# Case Study: An Antibody Fv Against a CooT Family Nickel-Binding Protein

The target is a CooT family nickel-binding protein from Thermoplasmata.

Target sequence: MCEFTVYVDGHEDSDIVATSVIKTVVKPDCIVLMNTAGKVVKVPNARITKVDTIMTELILETCEA

Starting antibody Fv, heavy chain (HC) and light chain (LC), each numbered sequentially: VH: QVQLVQSGAEVKKPGSSVKVSCKASGGSLDEFIISWVRQAPGQGLEWMGWIFPGGWFKNYAQKFQGRVIITADESSNTAYMELNSLKSEDTAVYYCAKNATEYNGNVIIIYGDILSIWGQGTMVTVSS VL: DIVLTQTPLSLPVSLGDQASISCRSSQSISSSYGYNYVHWYLQKPGQSPKLLIYKTSDRFSGVPDRFSGSGSGTDFTLKISRVEAEDLGVYFCSQDSYTAPSTFGAGTKLELK

All structures and binding outcomes here were computed, not measured.

## 1. HC Asp113, LC Tyr33 and LC Tyr35

Three substitutions were made together: HC aspartate 113 to glutamate in CDR-H3, and LC tyrosine 33 to valine and LC tyrosine 35 to tryptophan in CDR-L1. The variant was less likely to bind, by the model, and the baseline stayed as it was. HC Glu113 kept the salt bridge to target Lys39. LC Val33 exchanged packing on target Ile16 and Thr19 for Ala18 alone. LC Trp35 still packed on Lys39 but lost the tyrosine's hydrogen bond to the backbone of target Val40, perhaps because tryptophan has no hydroxyl. The three effects cannot be separated.

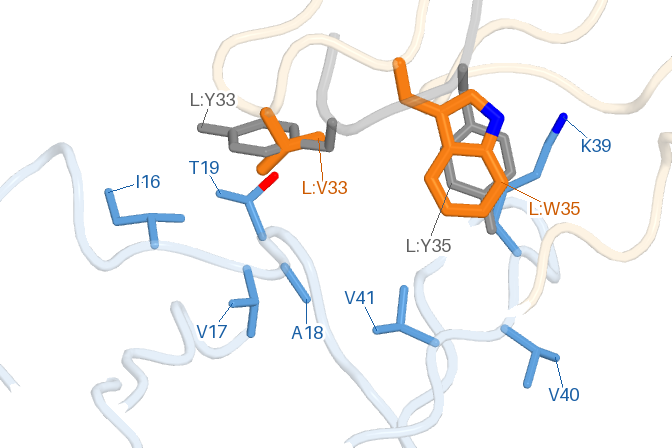
LC tyrosine 33 to valine and LC tyrosine 35 to tryptophan, with the old side chains in gray, the new ones in orange and target residues, including Ile16, Thr19, Lys39 and Val40, in blue. The close-ups each come from a single predicted structure, whose polar contacts are dashed; only those that persist from model to model count as bonds in the text.

## 2. HC Val107

This trial made one substitution in CDR-H3, HC valine 107 to glycine. It was predicted to boost binding, and the variant became the new baseline. The valine had packed on target Val8; the glycine made only slight contact with target Pro44. Elsewhere, HC Glu31 lost its salt bridge to target Lys42, and HC Ile108 lost its packing on target Val41 and Val43. The contacts do not explain the gain, since nearly every change was a loss.

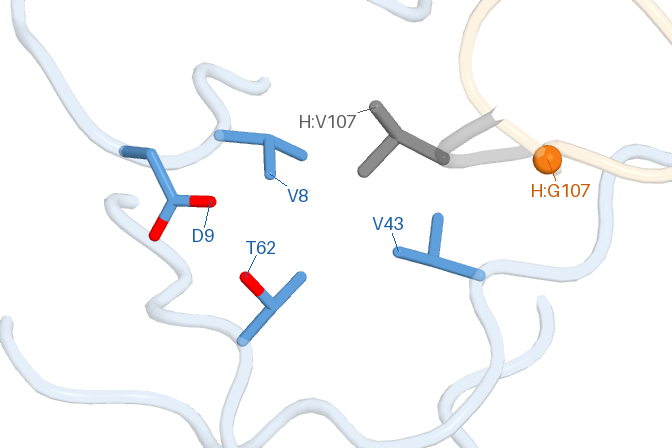
HC valine 107 to glycine, shown with target Val8, Asp9, Val43 and Thr62.

## 3. HC Glu31, LC Tyr98 and LC Pro101

HC glutamate 31 to glutamine (CDR-H1) was combined with two CDR-L3 substitutions, LC tyrosine 98 to histidine and LC proline 101 to valine. The model ranked the variant level with the baseline, which was kept. HC residue 31 touched target Lys42 only lightly in either form, as LC residue 101 did target Ala37. LC Tyr98 had packed on target Thr19, Asn35 and Lys39; His98 packed on Ala18 instead and added a hydrogen bond to Thr19. Both hydrogen-bonded to the Thr19 backbone. Histidine, also aromatic and polar, probably replaced much of what tyrosine offered.

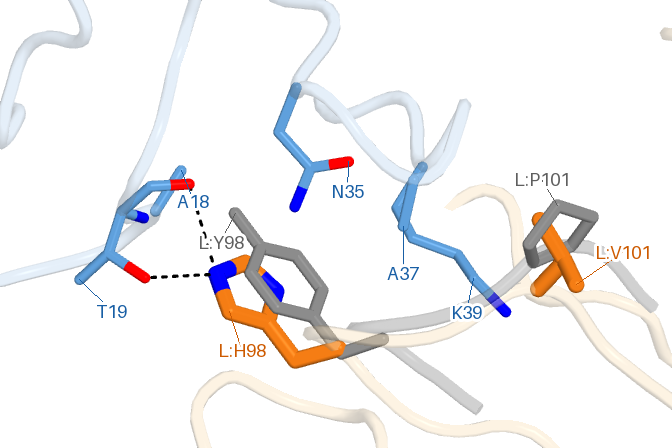
LC tyrosine 98 to histidine and LC proline 101 to valine, near target Ala18, Thr19, Asn35, Ala37 and Lys39.

## 4. HC Gly54, HC Ile108, LC Tyr35 and LC Asp96

Four substitutions were combined: HC glycine 54 to aspartate (CDR-H2), HC isoleucine 108 to leucine (CDR-H3), LC tyrosine 35 to glutamate (CDR-L1) and LC aspartate 96 to glutamate (CDR-L3). Together they were expected to hurt binding badly, so the baseline was retained. HC Asp54 formed salt bridges with target Lys27 and Lys42, and HC Leu108 packed on target Val17, Val41 and Val43. LC Glu96 kept its salt bridge to target Lys39, but LC Glu35 lost the tyrosine's contacts with Lys39 and Val40. HC Asp113 and the LC Ser97 backbone also let go of Lys39, and HC Tyr111 lost its hydrogen bond to Lys42. These losses may have outweighed the new charge pairs.

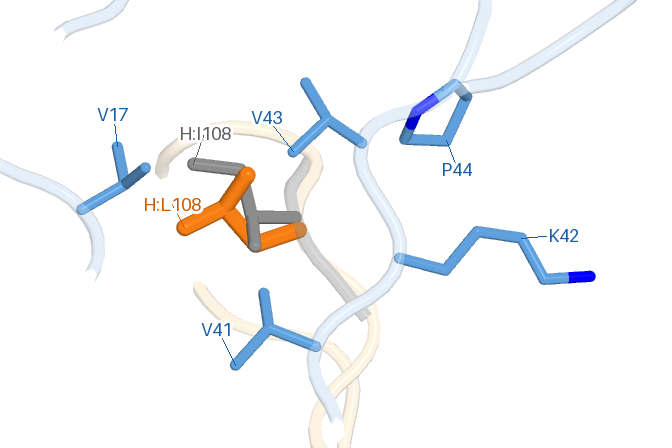
HC isoleucine 108 to leucine, beside target Val17, Val41, Lys42, Val43 and Pro44.

## 5. HC Ile109, LC Tyr33 and LC Gly34

The substitutions were HC isoleucine 109 to valine in CDR-H3, with LC tyrosine 33 to arginine and LC glycine 34 to phenylalanine in CDR-L1. The variant ranked higher in the model's estimate and became the new baseline. HC Val109 kept its backbone pairing and packing with target Lys42 but gave up contact with Pro44. In this baseline neither LC position had held the target steadily. Now LC Arg33 formed a salt bridge with target Asp13, and LC Phe34 packed on Val17, Ala18 and Thr19. LC Tyr35, however, lost its contacts with Lys39 and Val40. The added charge pairing and aromatic surface may have helped, though no single substitution can take the credit.

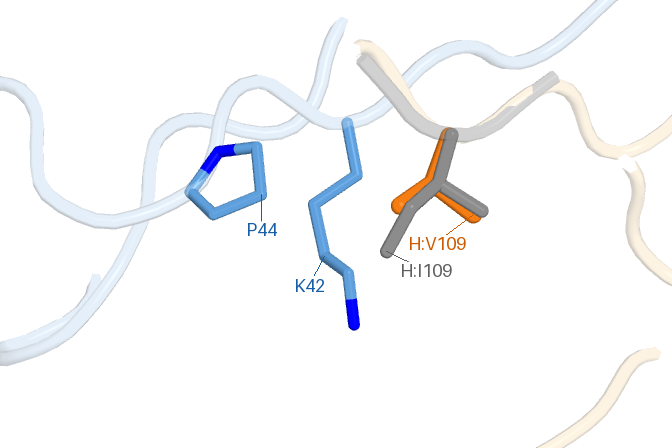
HC isoleucine 109 to valine, with target Lys42 and Pro44.

## 6. HC Phe52, HC Phe57, HC Val109 and LC Ala100

Here HC phenylalanine 52 to threonine and HC phenylalanine 57 to isoleucine, both in CDR-H2, joined HC valine 109 to glycine (CDR-H3) and LC alanine 100 to valine (CDR-L3). The set was predicted to diminish binding, and the baseline was unchanged. HC Phe52 had packed on target Val32 and Val40; Thr52 only grazed Val40. HC Ile57 still covered Lys23, Val25, Val32 and Met34, but not Thr24, Leu33 or Val40. HC Gly109 kept the backbone pairing with target Lys42 without the packing, and LC Val100 kept its backbone hydrogen bond to Lys39. The combined loss of nonpolar surface is a likely reason.

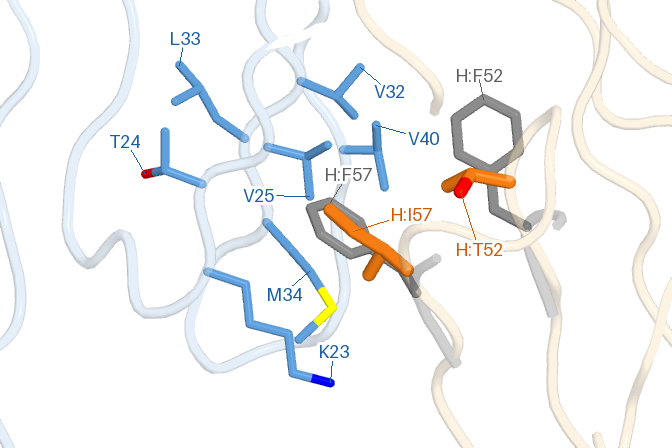
HC phenylalanine 57 to isoleucine and HC phenylalanine 52 to threonine, over target residues including Lys23, Val25, Val32, Met34 and Val40.

## 7. HC Gly54, HC Ile108, HC Tyr111 and LC Ser97

This trial brought together HC glycine 54 to leucine (CDR-H2), HC isoleucine 108 to asparagine and HC tyrosine 111 to glutamine (both CDR-H3), and LC serine 97 to tyrosine (CDR-L3). By the model, the result was far less likely to bind, and the baseline stood. HC Leu54 gained packing on target Lys27, and LC Tyr97 kept its backbone hydrogen bond to Lys39. HC Asn108 lost target Val17 and kept Val43, while HC Gln111 lost the hydrogen bond to Lys42. A polar amide among valines is probably a poor match, but the drop belongs to the whole set.

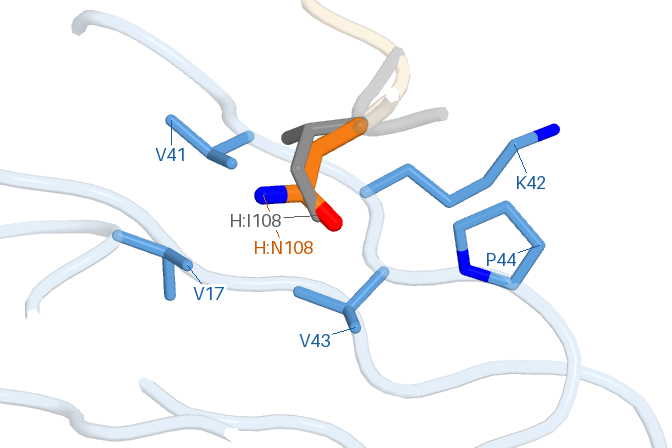
HC isoleucine 108 to asparagine, facing target Val17, Val41, Lys42, Val43 and Pro44.

## 8. HC Asn106

HC asparagine 106 to arginine, in CDR-H3, was tested alone. Predicted binding was about the same, and the baseline was not replaced. The asparagine had no steady contact with the target, whereas the arginine's side chain hydrogen-bonded to the backbone of target Val8. One added polar contact may simply have been too little to shift the ranking.

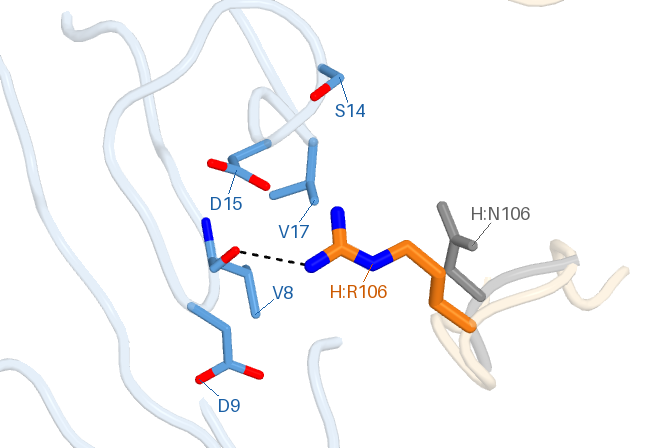
HC asparagine 106 to arginine, near target Val8, Asp9, Ser14, Asp15 and Val17.

## 9. HC Gly105, HC Asn106, LC Thr56 and LC Thr99

HC glycine 105 to proline and HC asparagine 106 to arginine, neighbors in CDR-H3, were combined with LC threonine 56 to isoleucine (CDR-L2) and LC threonine 99 to aspartate (CDR-L3). The combination was expected to help, and it became the new baseline. HC Arg106 now formed a salt bridge with target Asp15 and a hydrogen bond to the backbone of Ser14. HC Pro105 and LC Ile56 made no steady contact, and LC Asp99, like the threonine, only brushed target Ala37. HC Ile108 regained Val41, while LC Tyr98 lost its packing on Lys39. The new charge pair may have contributed, but the gain belongs to the set.

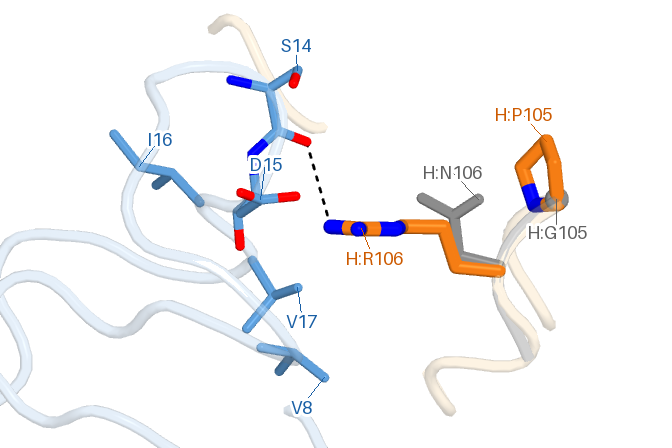
HC asparagine 106 to arginine and HC glycine 105 to proline, with target Val8, Ser14, Asp15, Ile16 and Val17.

## 10. HC Thr101

The single substitution was HC threonine 101 to valine, in CDR-H3. It left predicted binding essentially unchanged, so the baseline remained. Neither side chain had steady contact with the target. The two are similar in size, which probably limited any indirect effect.

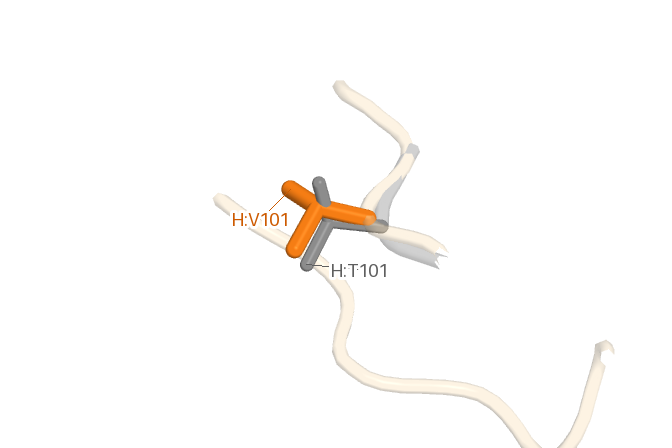
HC threonine 101 to valine, with no target residue close enough to be drawn.

## 11. LC Ile29

LC isoleucine 29 to leucine, in CDR-L1, was the only substitution. The model placed it level with the baseline, which was kept. Residue 29 did not contact the target in either form, though LC Arg33 lost its packing on target Ile16. Isoleucine and leucine are both nonpolar and equal in size, which fits the small effect.

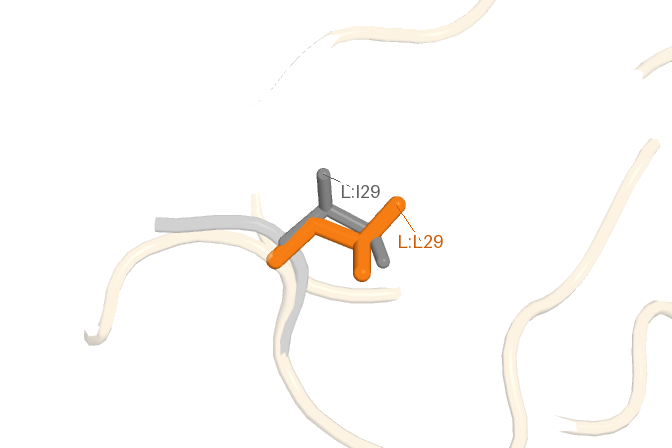
LC isoleucine 29 to leucine, with no target residue near enough to be drawn.

## 12. HC Lys58, HC Thr101, HC Val109 and LC Ser102

HC lysine 58 to aspartate (CDR-H2), HC threonine 101 to valine and HC valine 109 to isoleucine (both CDR-H3), and LC serine 102 to leucine (CDR-L3) were made together. No clear change in binding was predicted, and the baseline held. HC Ile109 regained packing on target Pro44 and kept its contacts with Lys42. LC Leu102 lost the serine's hydrogen bond to Lys39, and HC Ile108 lost Val41 and Val43. HC residue 58 touched the target only lightly in both forms, and HC residue 101 not steadily in either. Gains and losses may have offset one another.

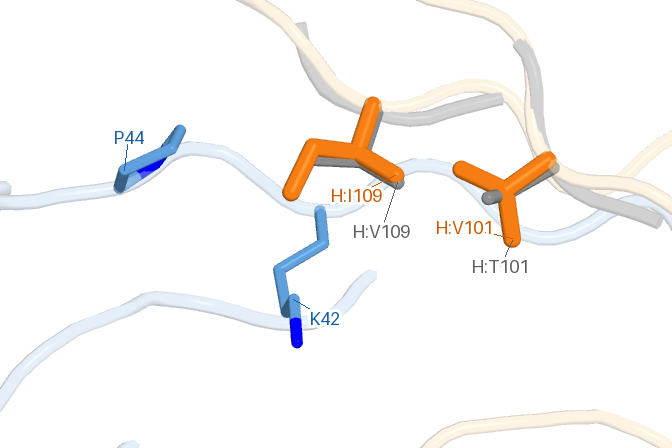
HC valine 109 to isoleucine and HC threonine 101 to valine, with target Lys42 and Pro44.

## 13. HC Phe57, LC Arg33 and LC Phe34

The substitutions were HC phenylalanine 57 to leucine (CDR-H2), and LC arginine 33 to asparagine and LC phenylalanine 34 to glycine (CDR-L1). The variant ranked about even with the baseline, which was retained. HC Leu57 kept target Lys23, Val25 and Met34 but lost Val32, Leu33 and Val40. LC Asn33 lost the salt bridge to Asp13, and LC Gly34 lost all packing on Ile16, Val17, Ala18 and Thr19. The contacts do not explain why so much loss cost so little.

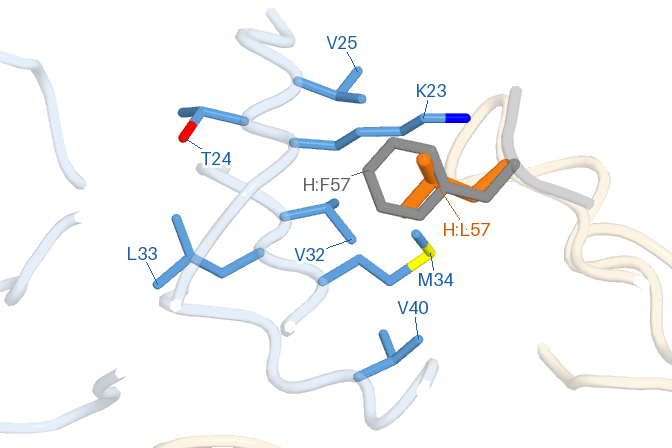
HC phenylalanine 57 to leucine, over target residues including Lys23, Val25, Val32, Leu33, Met34 and Val40.

## 14. HC Ile34

HC isoleucine 34 to valine, in CDR-H1, was tried by itself. Predicted binding barely moved, and the baseline stayed. Neither residue had steady contact with the target. The change removes a single carbon, so a small effect is unsurprising.

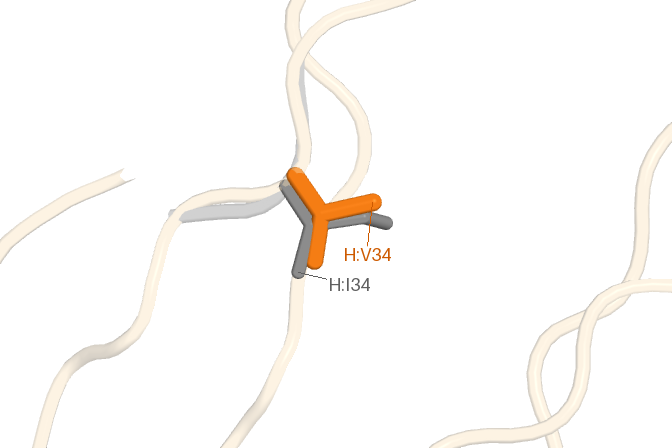
HC isoleucine 34 to valine, with no target residue within drawing distance.

## 15. HC Ile110

In CDR-H3, HC isoleucine 110 to valine was the sole substitution. The model again saw no clear difference, and the baseline was kept. Both side chains touched target Val40 and Val41 only lightly. HC Ile108 lost Val41 and LC Tyr98 lost Ala18. Valine's similar shape and polarity may account for the even result.

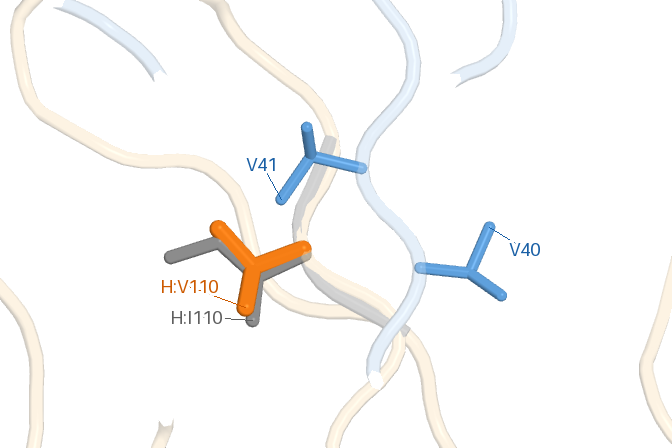
HC isoleucine 110 to valine, beside target Val40 and Val41.

## The best design

The design from trial 9 remained the best, and it ranked far higher than the starting antibody in predicted binding.

Final design: VH: QVQLVQSGAEVKKPGSSVKVSCKASGGSLDEFIISWVRQAPGQGLEWMGWIFPGGWFKNYAQKFQGRVIITADESSNTAYMELNSLKSEDTAVYYCAKNATEYNPRGIVIYGDILSIWGQGTMVTVSS VL: DIVLTQTPLSLPVSLGDQASISCRSSQSISSSRFYNYVHWYLQKPGQSPKLLIYKISDRFSGVPDRFSGSGSGTDFTLKISRVEAEDLGVYFCSQDSYDAPSTFGAGTKLELK

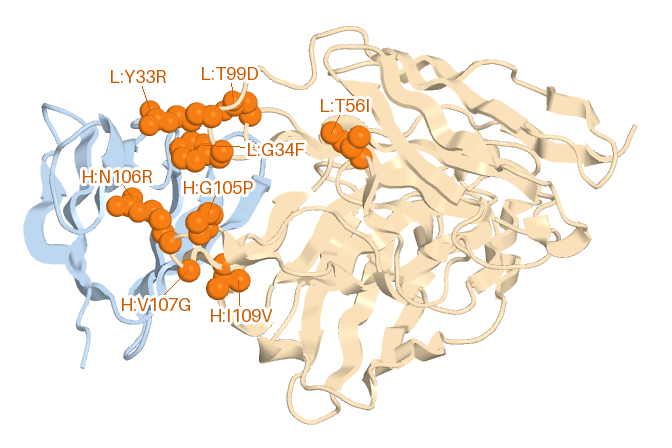
The whole final complex, with the target in pale blue, the binder in pale orange and the side chains that differ from the start as orange spheres.

## What this target wants from a binder

The predictions favor a nonpolar heavy-chain surface over the target's valine-rich strands. HC 52 and 57 suit large nonpolar side chains: phenylalanine covers most, although leucine at 57 was tolerated in a mixed trial. HC 108 calls for a nonpolar residue facing Val17, Val41 and Val43; asparagine appeared there only in a set that fell sharply. HC 109 accepts valine or isoleucine, while glycine gives up the packing on Lys42.

The target's lysines favor acidic and polar partners. Aspartates at HC 113 and LC 96 pair with Lys39, and tyrosine at HC 111 adds a hydrogen bond to Lys42. LC 98 suits an aromatic residue that can hydrogen-bond, either tyrosine or histidine. On the target's acidic side, arginine at HC 106 can reach Asp15, but it helped only in company. Arginine at LC 33 and phenylalanine at LC 34 add contacts that later proved dispensable in a mixed trial.

Glycine at HC 107 is the clearest single preference, since it was tested alone. What to avoid is less certain: polar side chains among the valines, loss of bulk at HC 52, and glutamate at LC 35, each seen only in combination. New contacts alone are no guarantee, as the added salt bridges of HC Asp54 showed.